# Reshaping a minibinder against a MalQ beta-sandwich domain

The starting design was an 86-residue minibinder that laid two helices against its target, a MalQ N-terminal beta-sandwich domain-containing protein from Pasteurellaceae.

Target sequence: MKKSTQGRSLVPAQKTITHNQPLYIPLFLADPTQKKQVVWELAFEDGSRDSGKAKRNAINIPKGLPVGKHKFTIIAGEPLLSKGHKLYYCDLTVTP

Starting design: SEEEDEEENERLIKELIRIMIRIAALINEGYLERRSRRVRRRVRRAMRKADRIIRRGAATRDLRRFIRMVKMMARELEEFRRRHNQ

Backbone model:
Amino acid sequence: MKKSTQGRSLVPAQKTITHNQPLYIPLFLADPTQKKQVVWELAFEDGSRDSGKAKRNAINIPKGLPVGKHKFTIIAGEPLLSKGHKLYYCDLTVTP
Amino acid sequence: SEEEDEEENERLIKELIRIMIRIAALINEGYLERRSRRVRRRVRRAMRKADRIIRRGAATRDLRRFIRMVKMMARELEEFRRRHNQ
Repeated sequence: MKKSTQGRSLVPAQKTITHNQPLYIPLFLADPTQKKQVVWELAFEDGSRDSGKAKRNAINIPKGLPVGKHKFTIIAGEPLLSKGHKLYYCDLTVTP
Repeated sequence: SEEEDEEENERLIKELIRIMIRIAALINEGYLERRSRRVRRRVRRAMRKADRIIRRGAATRDLRRFIRMVKMMARELEEFRRRHNQ
């Protein structure tokens, strides 16, 4: 049975990478001419946090993220806090 | 030095993003909608300014001042949530 249930999330709900891979998430916009501001926060397992902006319709965080299970929060909108802004959550697992 | 100011500006932009995400989460949970019209307008105006700063930048001194204000705004919403979360 094929289900066409559309989780239209801008990001996957879960992602696994190795420590020596970058975190790369392409952002597929319905209208490629639309300029969408996307910002993110990464909450590491140890409690520390980092944040940044998407560039060139992608989130790209250099390799070297610590091994562990982390929480990744993304907000997208134009402007970010218009009535239509969206929050997305991703469970990030970084393996050896 | 100019290098120190640029590093500080970068840190402050990262901090502003974190505060924006905190406030956005509170809005999505409905805690801004329960506040007065004055509070809602103030928060929306501040967040539009935050968006402009993230897009275009701001002088470090202005950014420090703005971050102080939006931190207090986030704390007020979090306190409201704490008092009304049943």

Helix 1 crossed the target's strands, setting I17 and I21 on the surface around target V39 and pairing K14 with target D50. Helix 2 met target Q37 and the loop bearing target P79, L80 and L81. Every structure and outcome here came from computation, with nothing measured at the bench. Swaps always name binder residues.

## Step 1: R18Y, M20F, I21M and A24Q

In helix 1, R18 lay against target E41 and R49, M20 against target L80, and A24 against target L87. I21 nestled among target V39, W40, E41, T73 and I75. With all four swapped, the design ranked far worse than the start and could not be placed reliably on the target. Bulkier side chains may have crowded this face, though no single swap could be blamed.

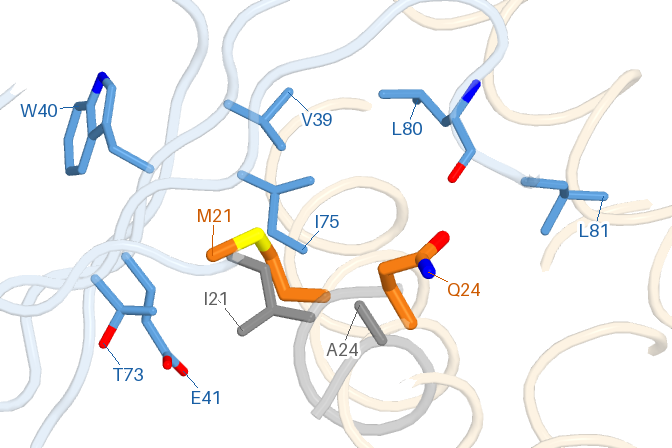
I21M and A24Q near target V39, W40, E41 and I75, with old side chains in gray, new ones in orange and target residues in blue. Each close-up shows one of several predicted models, with close polar atoms joined by dashes; only those that persist from model to model count as bonds in the text.

## Step 2: K14H, M20W and A25W

K14 formed a salt bridge with target D50 and a backbone hydrogen bond to target S51. M20 touched target L80, while A25 only grazed target L87. The swaps were computed to be strongly unfavorable, leaving no trustworthy binding geometry. Histidine is mostly neutral and would replace lysine's charge poorly, and two tryptophans may have needed more room than helix 1 had.

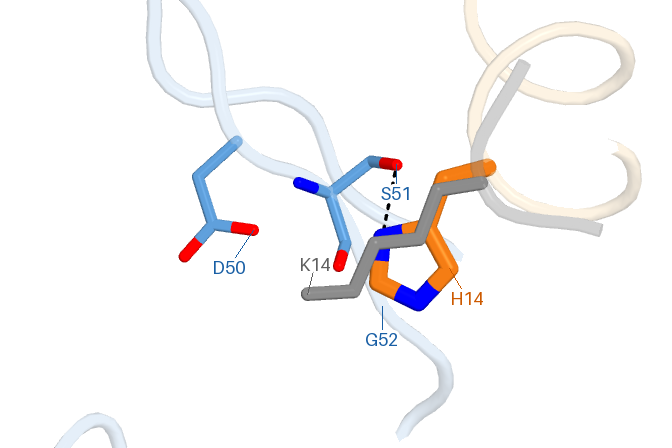
K14H beside target D50, S51 and G52.

## Step 3: I27H, D51S and I54V

I27, in helix 1, rested on target L81 and H85. In helix 2, D51 hydrogen-bonded to target Q37 and touched target P79 and L80, while I54 met target Q37 and K53. This combination ranked better and became the best design so far.

Binder S51 kept the bond to target Q37 and lay against target E78, and V54 retained a backbone hydrogen bond to target K53. Binder H27, L32 and M47 gathered around target L80, although N28 lost its hydrogen bond to target H85. Removing a negative charge near target E78 plausibly helped, but that swap was never tried alone.

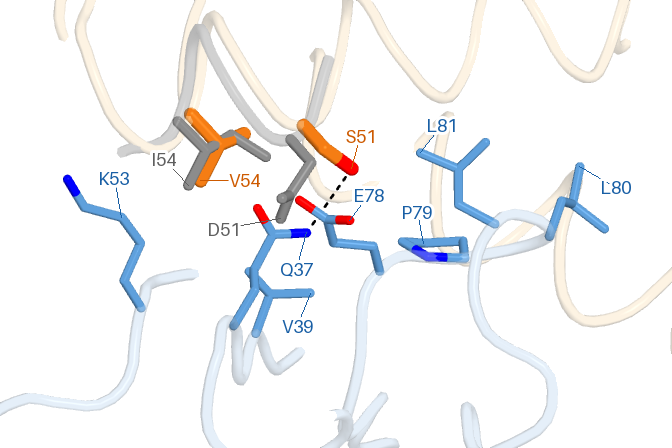
D51S and I54V with target Q37, K53, E78, P79 and L80.

## Step 4: I17F, R44I and M47R

I17 sat on target V39, S51 and G52, and both R44 and M47 reached target L80 from helix 2. The result ranked far worse than the best design so far, with no dependable placement. Phenylalanine may have been too large against the strands, or arginine too polar for methionine's place beside a leucine.

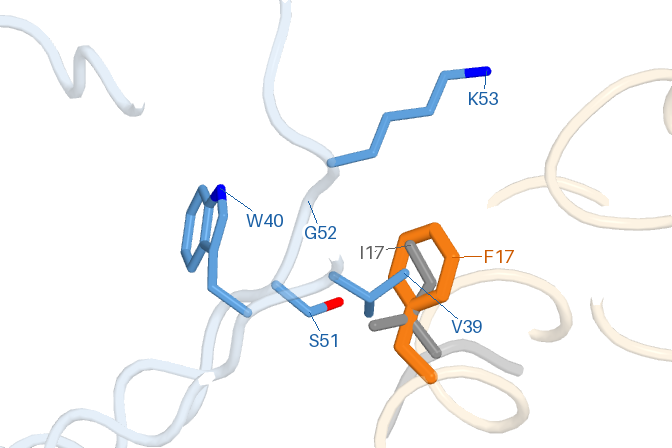
I17F near target V39, S51 and G52.

## Step 5: I17V, R18K, I21R and R55L

I17, R18 and I21 covered the strands around target V39 and E41, while R55 made a salt bridge with target E78 close to target K36. Replacing them was computed to be highly unfavorable.

The binder shifted. R21 paired with target E41 but approached the like-charged target R49, L55 had no charge to offer target E78, and K14 lost its backbone bond to target S51. The new salt bridge probably could not make up for these costs and the loss of isoleucine's packing.

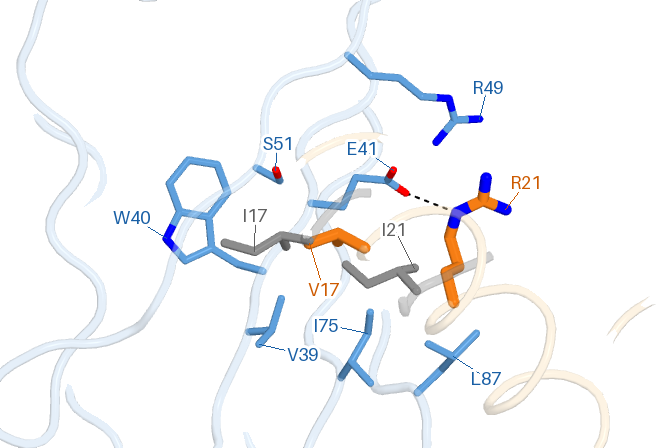
I21R and I17V among target V39, E41, R49 and L87.

## Step 6: K14S

This step changed only K14, the partner of target D50. The design ranked worse. Serine kept the backbone bond to target S51 and added hydrogen bonding to that residue, but the salt bridge was gone. The charge pair was apparently worth more than the neutral bonds that replaced it.

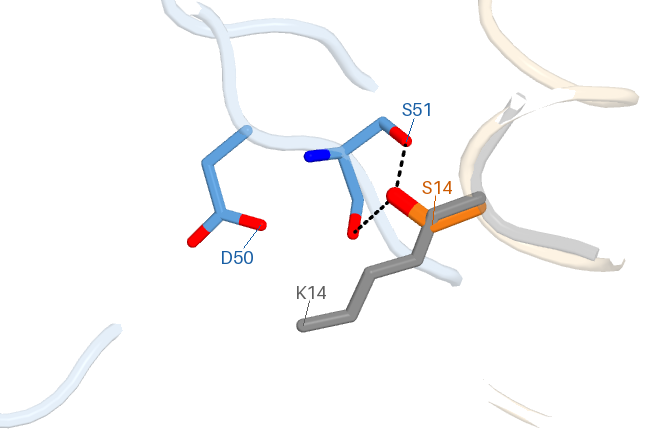
K14S next to target D50 and S51.

## Step 7: K14Y, A24G, H27D and R55F

K14 and R55 paired with target D50 and E78, respectively. A24 brushed target I75, P79 and L87, and H27 leaned on target L80. Together the swaps were computed to be unfavorable.

Y14 settled on target G52, D27 moved to target H85, and F55 spread over target Q37, V38, V39 and K53, while G24 made only glancing contact. The aromatic packing likely failed to repay the lost salt bridges, and glycine may also have loosened the helix.

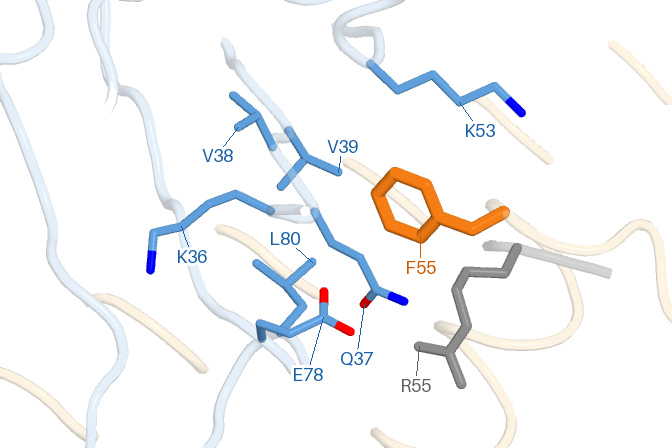
R55F with target Q37, V38, V39, K53 and E78.

## Step 8: N28D

N28, late in helix 1, touched target L87 and had lacked its bond to target H85 since step 3. Aspartate ranked better here and was carried forward. D28 restored that hydrogen bond while staying against target L87, and M47 gained contact with target P79. Aspartate is about the size of asparagine, so the benefit probably came from its charged group being a stronger acceptor for the histidine.

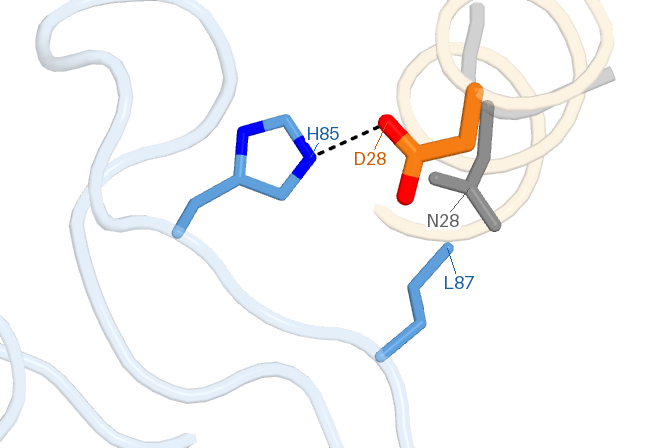
N28D beside target H85 and L87.

## Step 9: K14P, L32P, S51T and V54M

K14 held target D50, and L32 reached target L80 from a binder loop. Binder S51 met target Q37 and E78, and V54 lay against target K53. This variant ranked far worse, and its position on the target was uncertain. Proline at position 14 removed the positive charge and could have disturbed the helix, though the other swaps may have contributed.

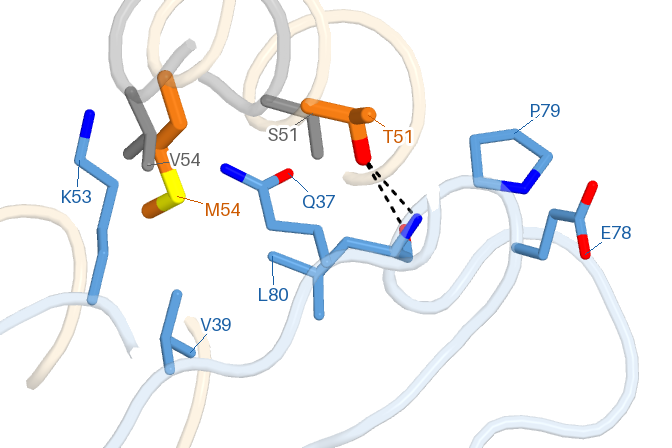
V54M and S51T near target Q37, K53 and E78.

## Step 10: K14H, H27L and M47K

Besides the salt bridge from K14 to target D50, these swaps involved H27 on target L80 and M47 on target P79 and L80. They were computed to be very unfavorable, and no convincing complex emerged. One reading is that they took a positive charge away from an acidic partner and put one beside a nonpolar patch.

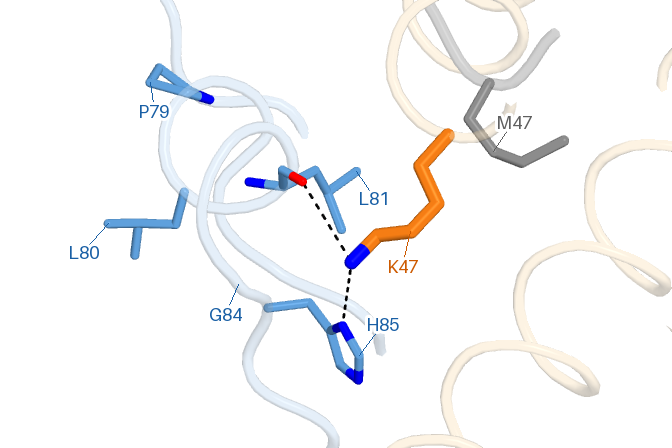
M47K facing target P79, L80 and L81.

## Step 11: K14V, A24V, M47W and R55E

A24 now touched target H85, M47 covered target P79 and L80, and K14 and R55 still paired with target D50 and E78. The swapped design ranked far worse, with a fit too uncertain to interpret. Neither salt bridge was chemically possible any longer, and E55 would be expected to repel target E78.

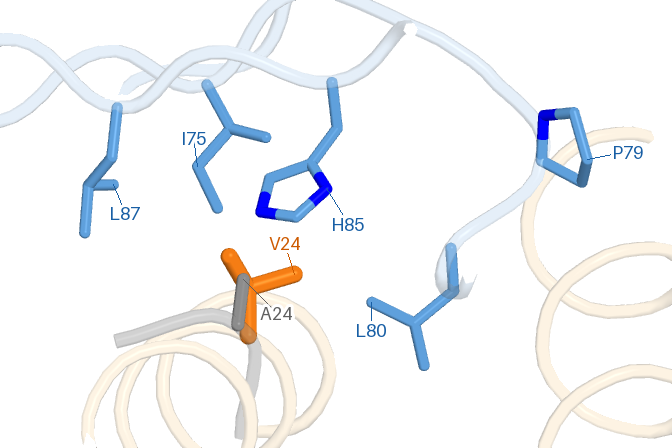
A24V among target I75, P79, H85 and L87.

## Step 12: R18P, A25Q, R35L and N85P

R18 lay on target E41 and R49, and A25 skimmed target L87 and Y89. R35 and N85 sat in binder loops without lasting target contact. The set was computed to be favorable and became the best design so far.

Q25 rested on target L87 and hydrogen-bonded to target Y89, P18 touched target E41 and S51, and both loop positions stayed off the interface. Elsewhere, R55 gained a hydrogen bond to target Q37. Glutamine's reach may have helped, as may removing an arginine beside target R49. Proline usually strains a helix, and its own effect here remained unknown.

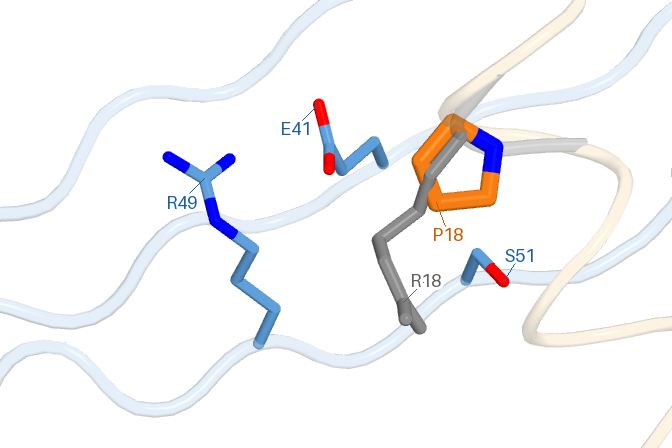
R18P with target E41, R49 and S51.

## Step 13: K14R, M20G, I21T and S51R

K14 paired with target D50, M20 touched target P79, and I21 sat on target W40, E41 and I75. Binder S51 met target Q37 and E78. These swaps ranked far worse and gave no reliable arrangement. Arginine preserved the charge at position 14, so likelier causes were the nonpolar surface stripped from positions 20 and 21 or the bulk added at 51.

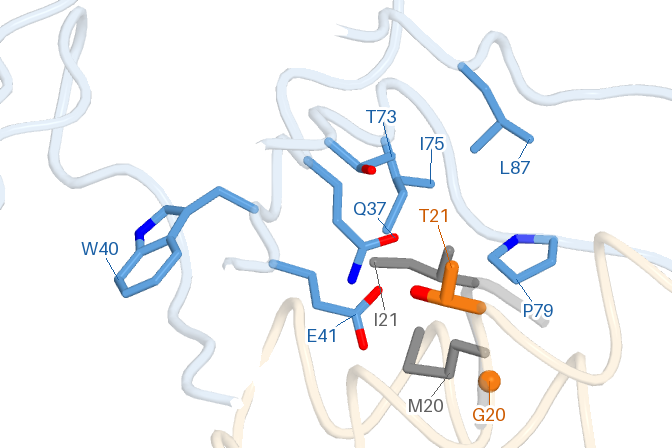
I21T and M20G near target W40, E41, I75 and P79.

## Step 14: I17L, M20I and R55K

I17 covered target V39, S51 and G52, M20 met target P79, and R55 engaged target Q37 and E78. The ranking was essentially unchanged, and the swaps were not kept. L17 and I20 inherited the same partners, while K55 held the salt bridge but let go of target Q37. Similar chemistry seemed able to do much the same job at these positions.

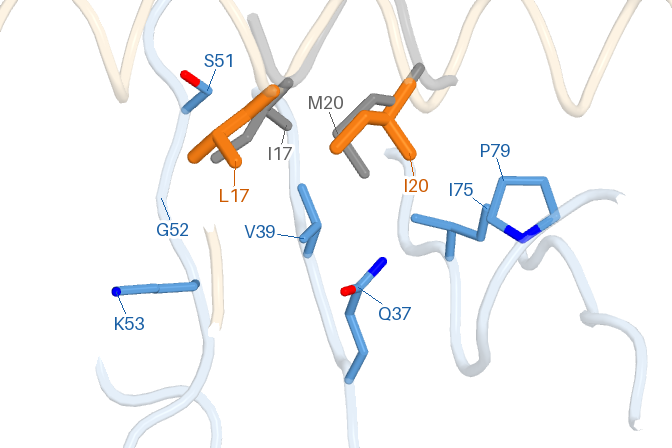
I17L and M20I beside target V39, S51, G52 and P79.

## Step 15: D28P

D28 lay against target H85 and hydrogen-bonded to it. Swapping it alone was computed to be unfavorable. P28 made no persistent contact with the target, and binder I23, A24 and M47 lost their contacts with target L80, H85 and P79, respectively. As in step 8, the bond to the histidine appeared to matter, although proline may also have distorted the helix.

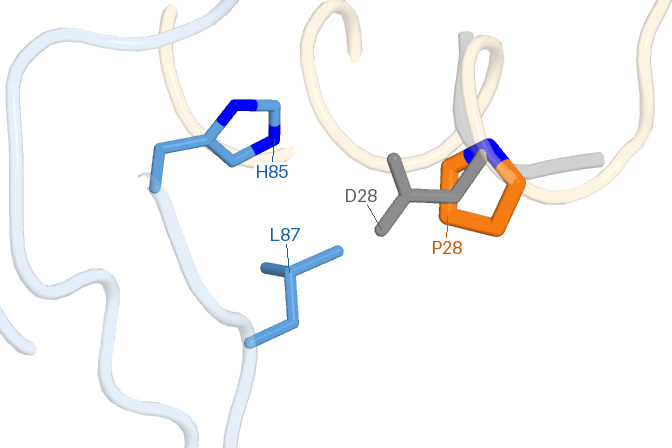
D28P next to target H85 and L87.

## Step 16: A24L

The methyl group of A24 fitted against target H85 and L87. With leucine there, the design ranked worse. L24 kept those partners and also reached target I75 and P79, but binder I21, I23 and H27 parted from target W40, L80 and H85, respectively. The larger side chain probably acted as a wedge, gaining contact at its neighbors' expense.

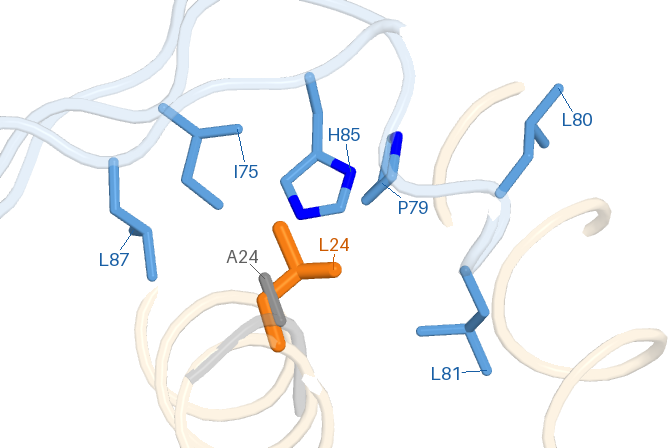
A24L among target I75, P79, H85 and L87.

## Step 17: M20R, H27Y and S51Y

M20 rested on target P79, H27 on target L80 and H85, and binder S51 hydrogen-bonded to target Q37. The combination ranked far worse.

R20 formed a salt bridge with target E78 and a hydrogen bond to the backbone of target G77, and Y27 kept histidine's partners. Y51 touched target Q37, E78 and L81 but lacked serine's hydrogen bond. Meanwhile, I21 lost target W40, and I23 and M47 lost target L80. The disrupted packing may have outweighed the new polar contacts.

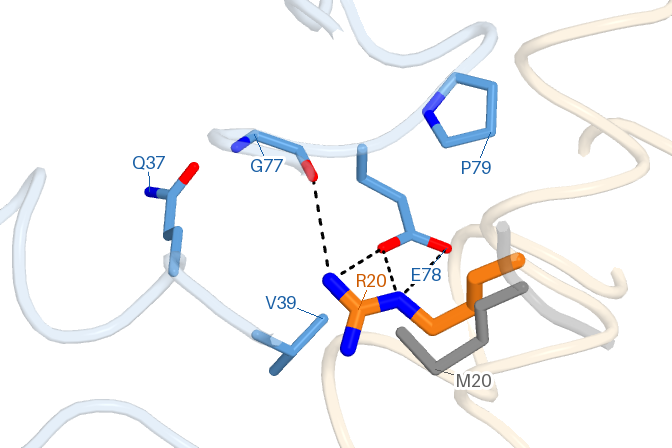
M20R with target V39, G77, E78 and P79.

## The resulting design

The best design overall came from step 12 and ranked far better than the start, with a confidently predicted interface. It carried I27H, D51S and I54V from step 3, N28D from step 8, and R18P, A25Q, R35L and N85P from step 12.

Final design: SEEEDEEENERLIKELIPIMIRIAQLHDEGYLERLSRRVRRRVRRAMRKASRIVRRGAATRDLRRFIRMVKMMARELEEFRRRHPQ

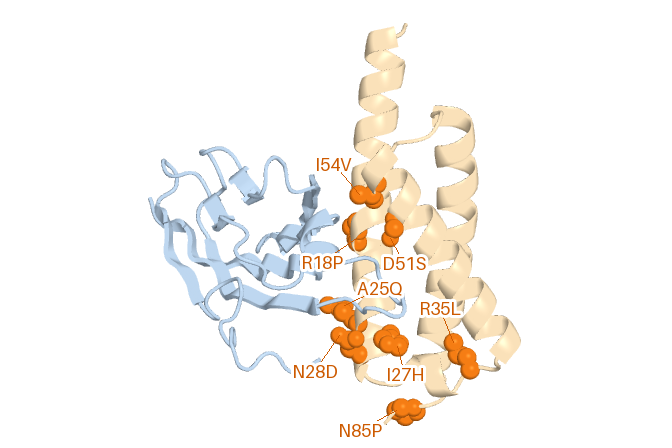
The whole final complex, with the target in pale blue, the binder in pale orange and side chains that differ from the start as orange spheres.

## What this target wants from a binder

The predictions favored medium-sized nonpolar side chains at binder positions 17 and 21, against the target's strands, and at 20, against target P79. Alanine suited position 24 better than leucine. Binder I23, H27, L32, R44 and M47 completed the packing around target L80.

Around this core, the best-supported preferences were a lysine at binder position 14 for target D50 and an aspartate at 28 for target H85, both tested by single swaps. Grouped swaps suggested, less firmly, glutamine at 25 for target Y89, a small neutral polar residue at 51 for target Q37, and a positive charge at 55 for target E78.

The predictions argued against giving up the salt bridge at 14, or placing leucine at 24 or proline at 28. Large aromatics at 17, 20 or 47 and positive charges at 20, 21 or 47 appeared only in designs that ranked far worse, though always alongside other swaps. New contacts alone did not ensure a better ranking, so each swap is best judged by what happens across the whole modelled interface.